Client: A tyrosine stands in a loop of my target, just past a proline and with a second tyrosine beside it, and that loop is where my binder sits. The target is a Crp/Fnr family transcriptional regulator from Lachnospiraceae.

Target sequence: MGIMINIDQLLTYPLFRNLQSSALEEILQCVHVQYRSFPKGYYLAMTEDEIRYIGIVCKGSVQMIKEDYWGNKTLLVHMRPGELFGETFVCSALFASKVSFVTAEKTEILFLNYDRVMHTCSLTCRYHHRLIENMLQCIAEKNMRLMEKIEIVSKKTLRDKLMTYLSFEAQKQGTDYFTIPLGRMELAEYLCADRSAITRELVSMQEDGLITFEKNQFRILIK

Starting minibinder, 63 residues: QMSLEELSAIFSKLPAKEMMELMDKLLKEAMDTDDDDEREEIVKELNEIPKKYRKKFYEAYAQ

The predicted pose of the binder on its target:
């Protein structure tokens, strides 16, 4: 549906950074974009799926997850509006078969045909360098978040995992008082920890004067 | 109301075009309902669609 696409909103997204609105309108027509809505819990892609598009989250959120043979889920990346998914599939078939993407809430996604962006679009000579630079930066930003995940899971104690996670969220949001994007089940999957243990540890951290919290809203008391 | 096993058997017998139409219909129903339990049920059905049909469904976005 064309009426759901907001050009001014898209221009704030990393992939379209430093483009004029007229350039973006030409790109969207050339690459045959589609805009779709999905309910919570929908698997946009599963392990071993072959994907020939790039998706941009416009509303809601998408989670990159890894499921092991036993059905245990690990949350690798939580993608917010403006962030990409699917670029890994179209750039490396071997890597793309390793993860799933699932909606964490009601979500709206803009789909772009990757091949048209890279190979067949007449706009290649006018906008190609900007889109490629922007794509590289988007990939680098996702890589940084995977490195954060590695740092968190490398901590020896649940308290250290939680303090590290909360510190990263505070830094990203620029405030010591913030709402995290994960519920307790998702947080347990992200931290590779037991959900009830997380709740007990958060209470203990609050009793020790390190934080206060209510549901998903946190305040860090140690600077 | 069909079990997941019954749905899988039907899905394996449908032509690809009819499967894609069914997936699109189920997706619209999940988006339109006000009932969280009904929505969750439909999403479970969508997530059980065989891989070969999910591939064709997503290829439609690339065309």
């Amino acid at each position: 549906m064309g009426i759901m696409i907001n050009i001014d909103q898209l221009l704030t997204y990393p992939l379209f950074r430093n483009l004029q609105s007229s350039a973006l309108e030409e790109i969207l027509q050339c690459v045959h974009v589609q805009y779709r809505s999905f309910p919570k819990g929908y698997y946009l892609a599963m392990t071993e799926d072959e994907i020939r598009y790039i998706g941009i989250v416009c509303k809601g959120s998408v989670q990159m997850i890894k499921e092991d043979y036993w059905g245990n889920k690990t949350l690798l990346v939580h993608m917010r509006p403006g962030e990409l998914f699917g670029e890994t599939f179209v750039c490396s078939a071997l890597f793309a078969s390793k993860v799933s993407f699932v909606t964490a809430e009601k979500t709206e996604i803009l789909f772009l045909n990757y091949d048209r962006v890279m190979h067949t679009c007449s706009l290649t000579c006018r906008y190609h360098h900007r889109l490629i630079e922007n794509m590289l930066q988007c990939i680098a930003e996702k890589n940084m978040r995977l490195m954060e995940k590695i740092e968190i899971v490398s901590k020896k104690t649940l308290r250290d995992k939680l303090m590290t996670y909360l510190s990263f969220e505070a830094q990203k949001q620029g405030t010591d008082y913030f709402t995290i994007p994960l519920g307790r089940m998702e947080l347990a999957e992200y931290l590779c920890a037991d959900r009830s243990a997380i709740t007990r540890e958060l209470v203990s951290m609050q009793e020790d004067g390190l934080i206060t919290f209510e549901k998903n809203q946190f305040r860090i008391l140690i600077k | 109301q069909m079990s997941l096993e019954e749905l899988s058997a039907i899905f394996s017998k449908l032509p690809a075009k009819e499967m894609m139409e069914l997936m699109d219909k189920l997706l619209k129903e999940a988006m339109d309902t006000d009932d969280d339990d009904e929505r969750e049920e439909i999403v479970k059905e969508l997530n059980e669609i065989p891989k070969k049909y999910r591939k064709k469904f997503y290829e439609a976005y690339a065309q």

Consultant: That is the target's Tyr42, between Pro39 and Tyr43 in a loop that leads out of a strand bearing Gln34 and Arg36. The binder faces this surface with its second and third helices. Every structure and outcome here is computed; none is measured.

Client: What does P50D do? The binder's Pro50, in helix 3, has no regular contact with the target.

Consultant: The mutant is inferior by the score. It has no dependable bound pose, so contacts offer no explanation, and the starting sequence remains the working design.

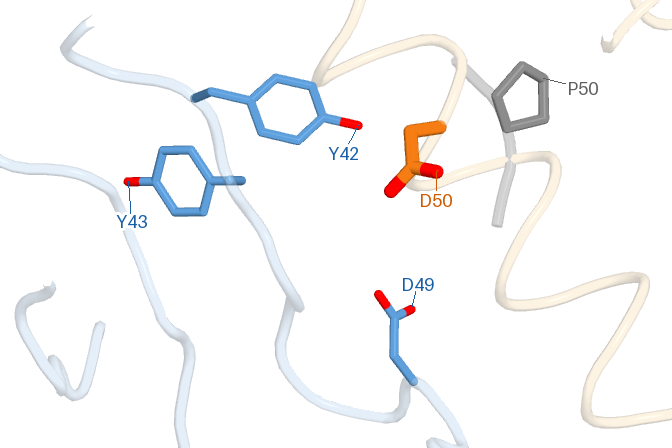
P50D overlaid on the earlier pose near the target's Tyr42, Tyr43 and Asp49, with the old side chain gray, the new one orange and target residues blue. Here and below, any dashes link polar atoms that lie close in one sampled model; the discussion ignores those that don't recur across predictions.

Client: And R39W? The binder's Arg39, in helix 3, rests against the target's Pro39.

Consultant: Predicted affinity decreases sharply, and the binder cannot be placed with confidence. A rigid indole may not fit where a flexible arginine does.

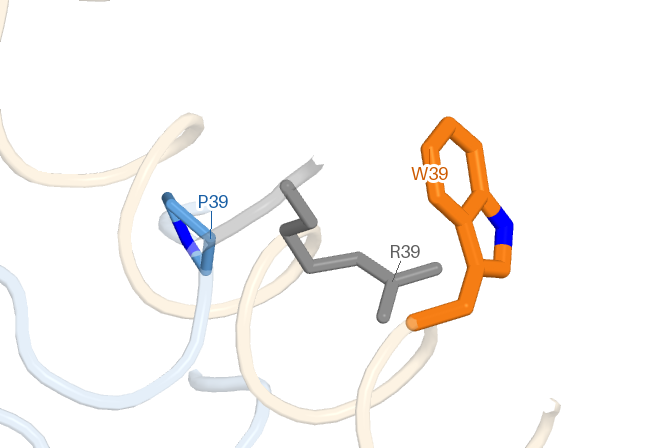
R39W overlaid on the earlier pose beside the target's Pro39.

Client: Consider M31W+L46T. Met31 in helix 2 touches the target's Ser37, Phe38, Pro39 and Lys106, while Leu46 in helix 3 meets its Tyr42.

Consultant: The modelled interface deteriorates, leaving the pose uncertain. Tryptophan could crowd the spot methionine fills, or threonine could weaken the helix and its nonpolar contact. The pair cannot tell us which.

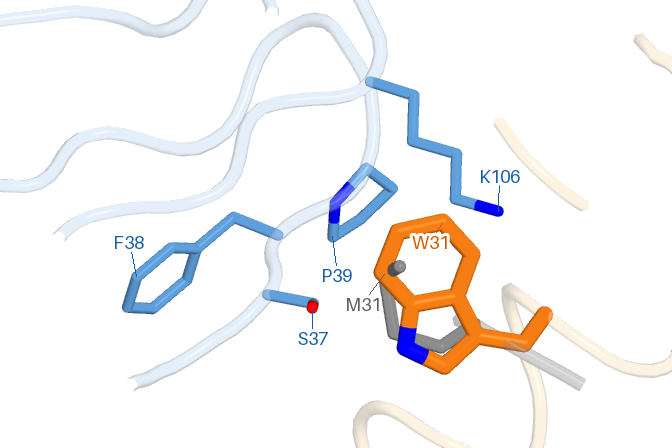
M31W with the target's Ser37, Phe38, Pro39 and Lys106.

Client: What about V43I? The binder's Val43, in helix 3, lies against the target's Pro39 and Gly41.

Consultant: That is expected to reduce affinity greatly, and no reliable pose emerges. Isoleucine adds just one carbon, which suggests a very close fit against the loop.

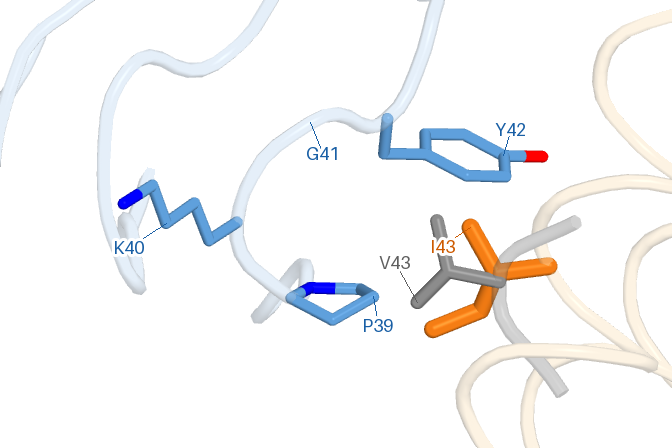
V43I with the target's Pro39, Lys40, Gly41 and Tyr42.

Client: Take Y61M, at the end of helix 3. Tyr61 contacts the target's Gln34, Arg36, Tyr53 and Phe111, and hydrogen-bonds to Arg36.

Consultant: The modelled interface improves, and this becomes the working design. Met61 keeps only the Phe111 contact, so the gain is not a matter of touching more. Perhaps a flexible nonpolar chain settles against that ring more easily.

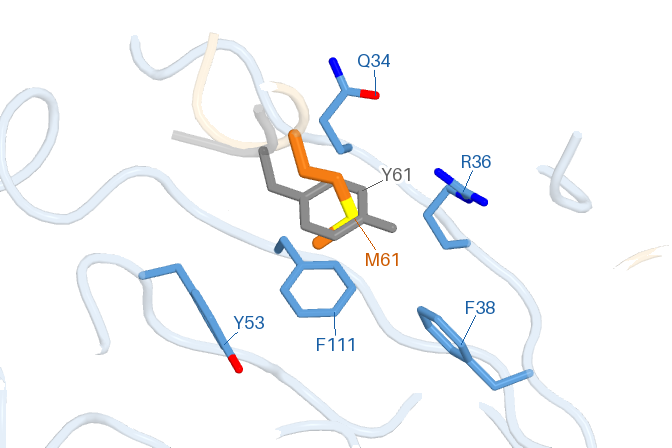
Y61M among the target's Gln34, Arg36, Phe38, Tyr53 and Phe111.

Client: How does L27N fare? Leu27, in helix 2, sits against the target's Phe38, Pro39 and Tyr42.

Consultant: Predicted affinity decreases, so the edit is set aside. Asn27 trades that packing for a hydrogen bond to the backbone of the target's Ser37. The binder's Val43 loses Tyr42, while its Phe57 reaches Arg36 and its Met61 reaches Gln34. In this pose, the new contacts apparently fail to repay the lost ones.

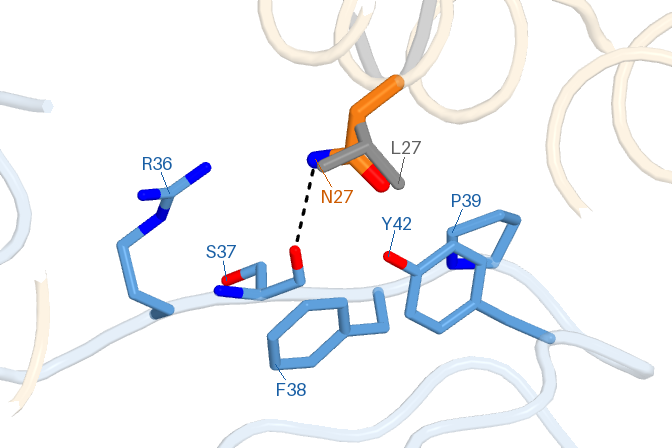
L27N with the target's Arg36, Ser37, Phe38, Pro39 and Tyr42.

Client: And M19A+L27N? Met19, also in helix 2, has no consistent target contact, and Leu27 is as before.

Consultant: This mutant is superior by the score, and both edits enter the working design. Ala19 stays clear of the target, but Asn27 now lies against Pro39 and Tyr42. The binder's Met20 gains Arg36, and its Lys51 loses a hydrogen bond to the backbone of the target's Glu48. Since L27N alone is unfavorable, M19A makes the difference here, possibly by changing how helix 2 settles.

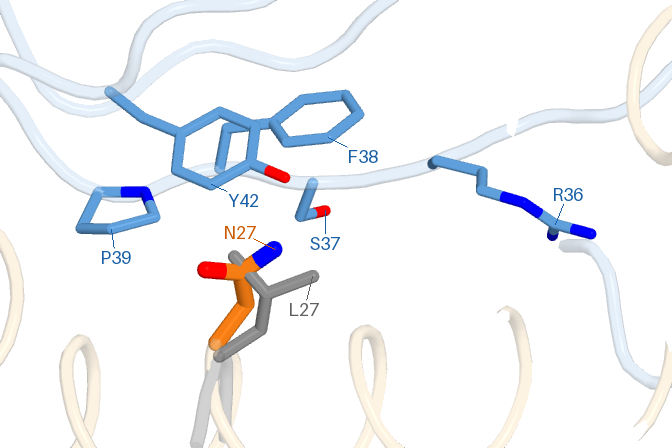
L27N in the paired mutant, with the target's Arg36, Ser37, Phe38, Pro39 and Tyr42.

Client: What of A62D? Near the binder's C-terminus, the Ala62 backbone hydrogen-bonds to the target's Asn113.

Consultant: It is expected to reduce affinity. Asp62 only grazes the target's His32 and Asn113, and the hydrogen bond is gone. The carboxylate may displace the helix end without finding a good partner.

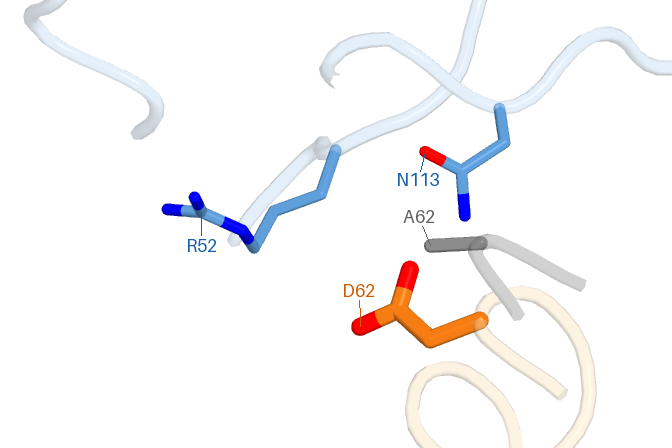
A62D near the target's Arg52 and Asn113.

Client: Suppose we have N27I+N47Q. Asn27 touches the target's Pro39 and Tyr42. Asn47, in helix 3, hydrogen-bonds to the backbone of its Gly41 and Tyr43, and leans on Tyr43.

Consultant: The modelled interface deteriorates badly, with no trustworthy pose. Glutamine's extra carbon could carry the amide past its backbone partners, but isoleucine may also contribute.

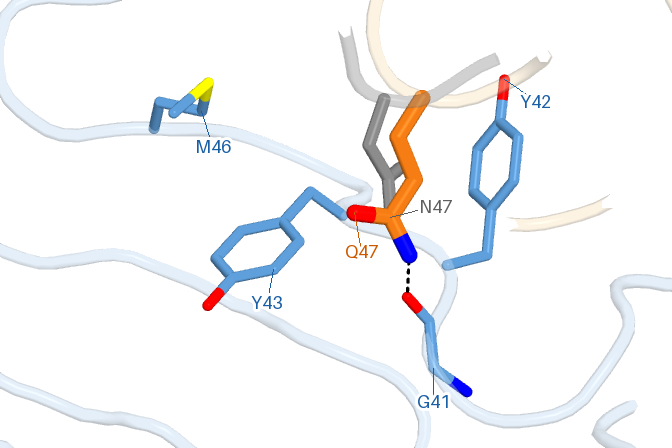
N47Q with the target's Gly41, Tyr42, Tyr43 and Met46.

Client: And N27V by itself, replacing that same contact with Pro39 and Tyr42?

Consultant: By the score it is inferior. Val27 meets the target's Phe38 and Tyr42, and both it and the binder's Ala30 are off Pro39. The binder's Leu46 gains Tyr42, and its Lys51 regains Glu48. Less coverage of the proline may be the cost, though the contacts shift in both directions.

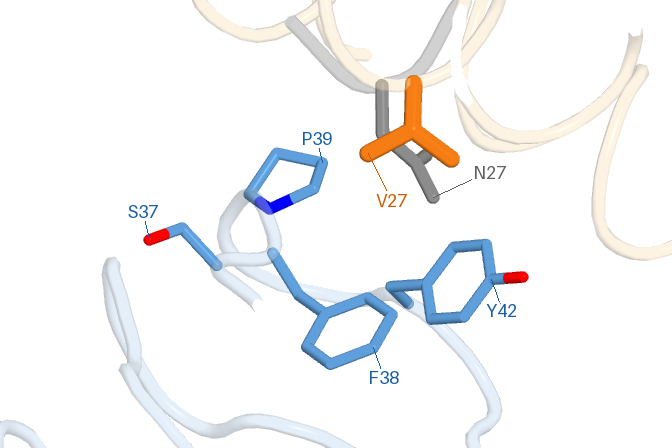
N27V with the target's Ser37, Phe38, Pro39 and Tyr42.

Client: What happens with N47V, at the asparagine bonded to the backbone of the target's Gly41 and Tyr43?

Consultant: Predicted affinity falls steeply, and the pose is unresolved. Valine has no side-chain donor or acceptor, so it would presumably leave those backbone groups without a partner.

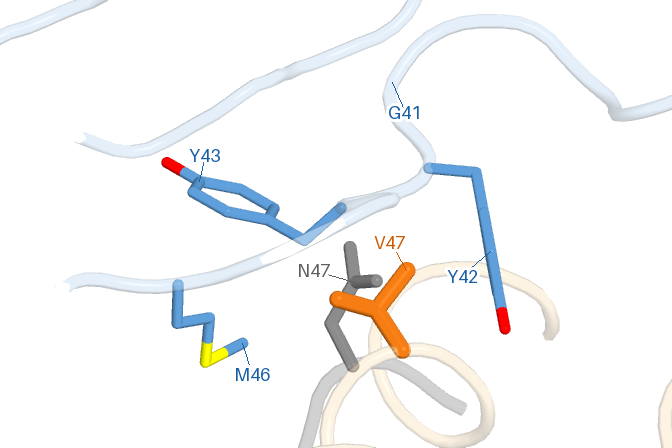
N47V overlaid on the earlier pose by the target's Gly41, Tyr42, Tyr43 and Met46.

Client: How about D24K+N27P, both in helix 2? Asp24 forms a salt bridge with the target's Arg36, and Asn27 rests on Pro39 and Tyr42.

Consultant: The mutant is far inferior by the score and has no credible placement. Lysine would set a positive charge against arginine, and proline tends to break a helix. Either could be responsible.

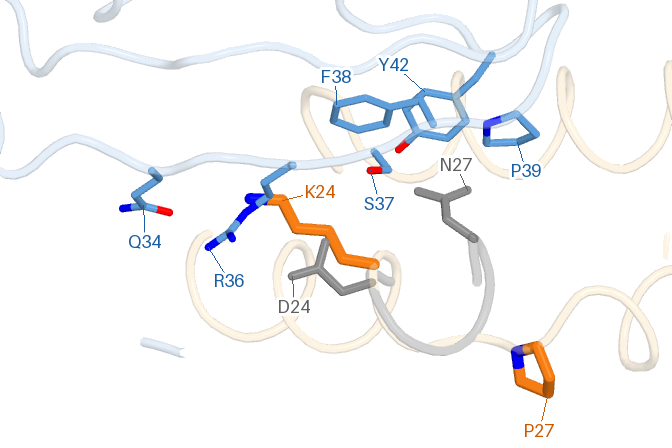
D24K+N27P overlaid on the earlier pose by the target's Gln34, Arg36, Ser37, Phe38, Pro39 and Tyr42.

Client: What does P50D do in the present working design? Pro50 still has no regular target contact.

Consultant: Here predicted affinity increases, and the edit is kept. Asp50 lies against the target's Tyr42 and hydrogen-bonds to it, and a carboxylate is a natural partner for a tyrosine hydroxyl. Because the same edit is unfavorable in the starting sequence, its benefit seems to depend on some combination of Y61M, M19A and L27N.

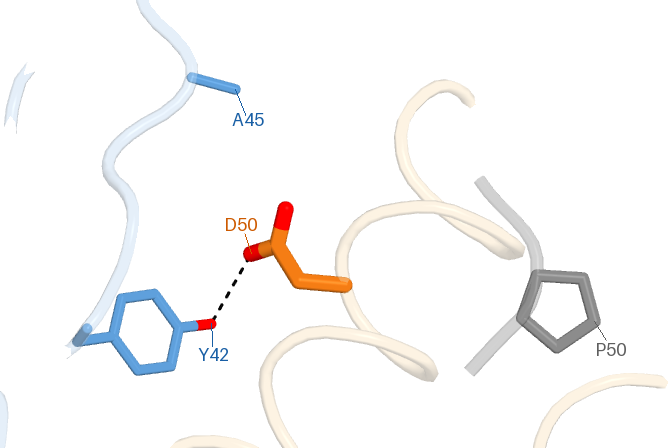
P50D by the target's Tyr42 and Ala45, with the old binder overlaid on the new pose.

Client: Then D50E, lengthening the residue that bonds to the target's Tyr42?

Consultant: The modelled interface holds about level, and Asp50 stays. Glu50 makes the same hydrogen bond and packing contact, so the carboxylate appears to matter more than its exact reach.

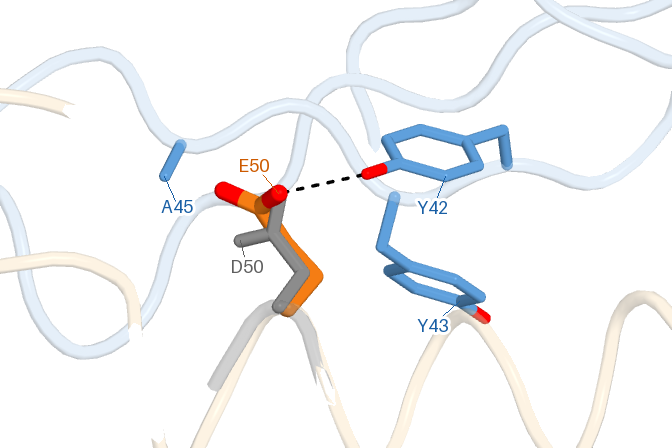
D50E with the target's Tyr42, Tyr43 and Ala45.

Client: And A62S? In this design, Ala62 just brushes the target's His32 and Tyr53.

Consultant: Predicted affinity is essentially unchanged, so alanine remains. Ser62 makes only a glancing contact with the target's Asn113. This edge position seems to accept a small neutral residue more readily than aspartate.

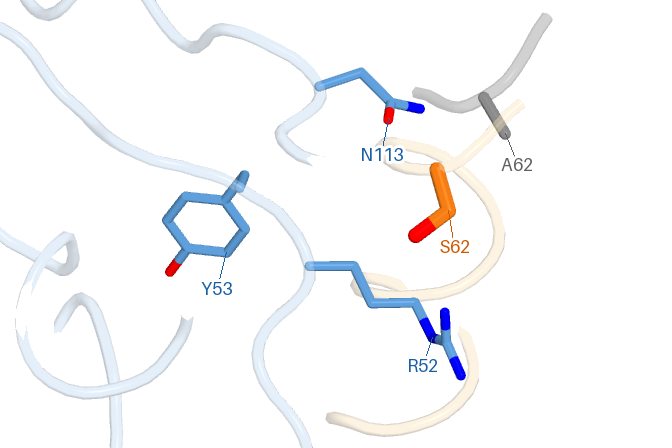
A62S near the target's Arg52, Tyr53 and Asn113.

Client: What about N47R? Asn47 still holds the backbone of the target's Gly41 and Tyr43.

Consultant: It is expected to reduce affinity severely. Arg47 lies along the target's Tyr43 and Met46 but makes neither hydrogen bond. The binder's Met31 gains a backbone hydrogen bond to Lys106 and its Val43 gains Tyr42, without making up the loss. Together with valine, this suggests the loop needs a short amide in just that place.

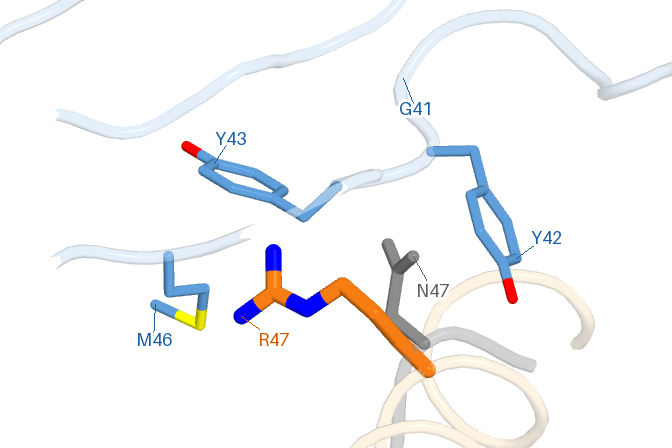
N47R with the target's Gly41, Tyr42, Tyr43 and Met46.

Client: And F57I? Phe57, in helix 3, has no lasting contact with the target.

Consultant: The two are about equal by the score, so Phe57 is retained. Ile57 skims the target's Arg36, and the binder's Gln63 gains a backbone hydrogen bond to His32. Both changes seem too peripheral to matter.

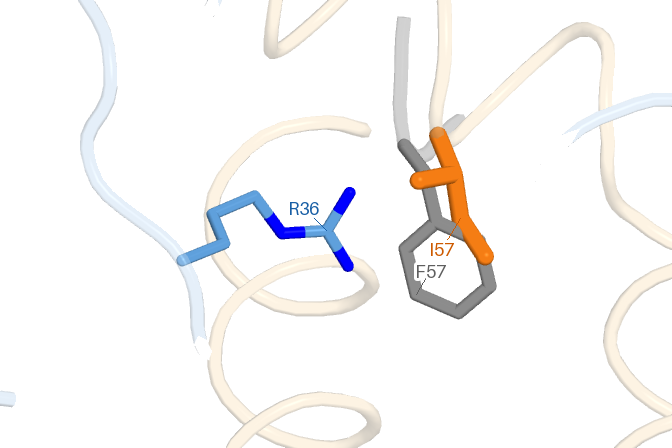
F57I near the target's Arg36.

Client: Which design comes out best overall?

Consultant: The one carrying M19A+L27N+P50D+Y61M. It is far superior to the start by the score, and its interface is predicted with confidence.

Final sequence: QMSLEELSAIFSKLPAKEAMELMDKLNKEAMDTDDDDEREEIVKELNEIDKKYRKKFYEAMAQ

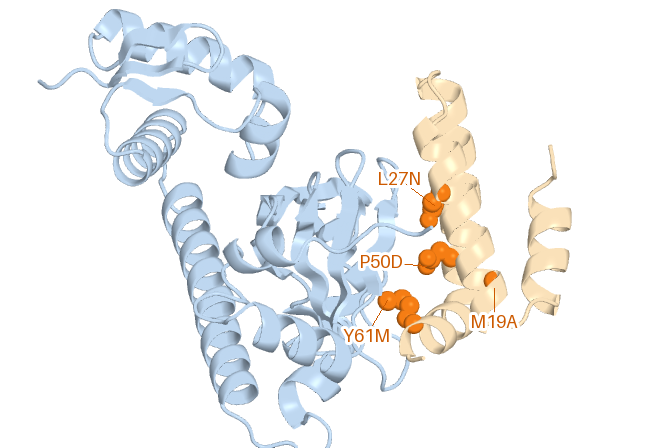
The whole final complex, with the target pale blue, the binder pale orange and the side chains that differ from the start as orange spheres.

Client: So what does this target want from a binder?

Consultant: The predictions favor a close fit to the target's loop from Pro39 to Tyr43. On the binder, that means Asn47 bonding to the loop backbone, a compact Val43 against Pro39 and Gly41, and an aspartate or glutamate at position 50 for Tyr42. Asn27, Ala30 and Met31 cover Pro39, and Met23 adds contact with Tyr42. Both Asn27 and Asp50 depend on context: the first is favored alongside Ala19, the second only with the other retained edits in place.

Beyond the loop, the predictions favor a flexible nonpolar Met61 against the target's Tyr53 and Phe111. The binder's Asp24 and Met20 meet Arg36, and its Tyr58 hydrogen-bonds to the target backbone from Ala45 to Thr47, though none of these three is tested alone.

They disfavor replacing the binder's Asn47, enlarging its Val43, or placing tryptophan at 39, valine at 27 or aspartate at 62. Tryptophan at 31, threonine at 46, lysine at 24 and isoleucine or proline at 27 are suspect, but only on the evidence of paired edits.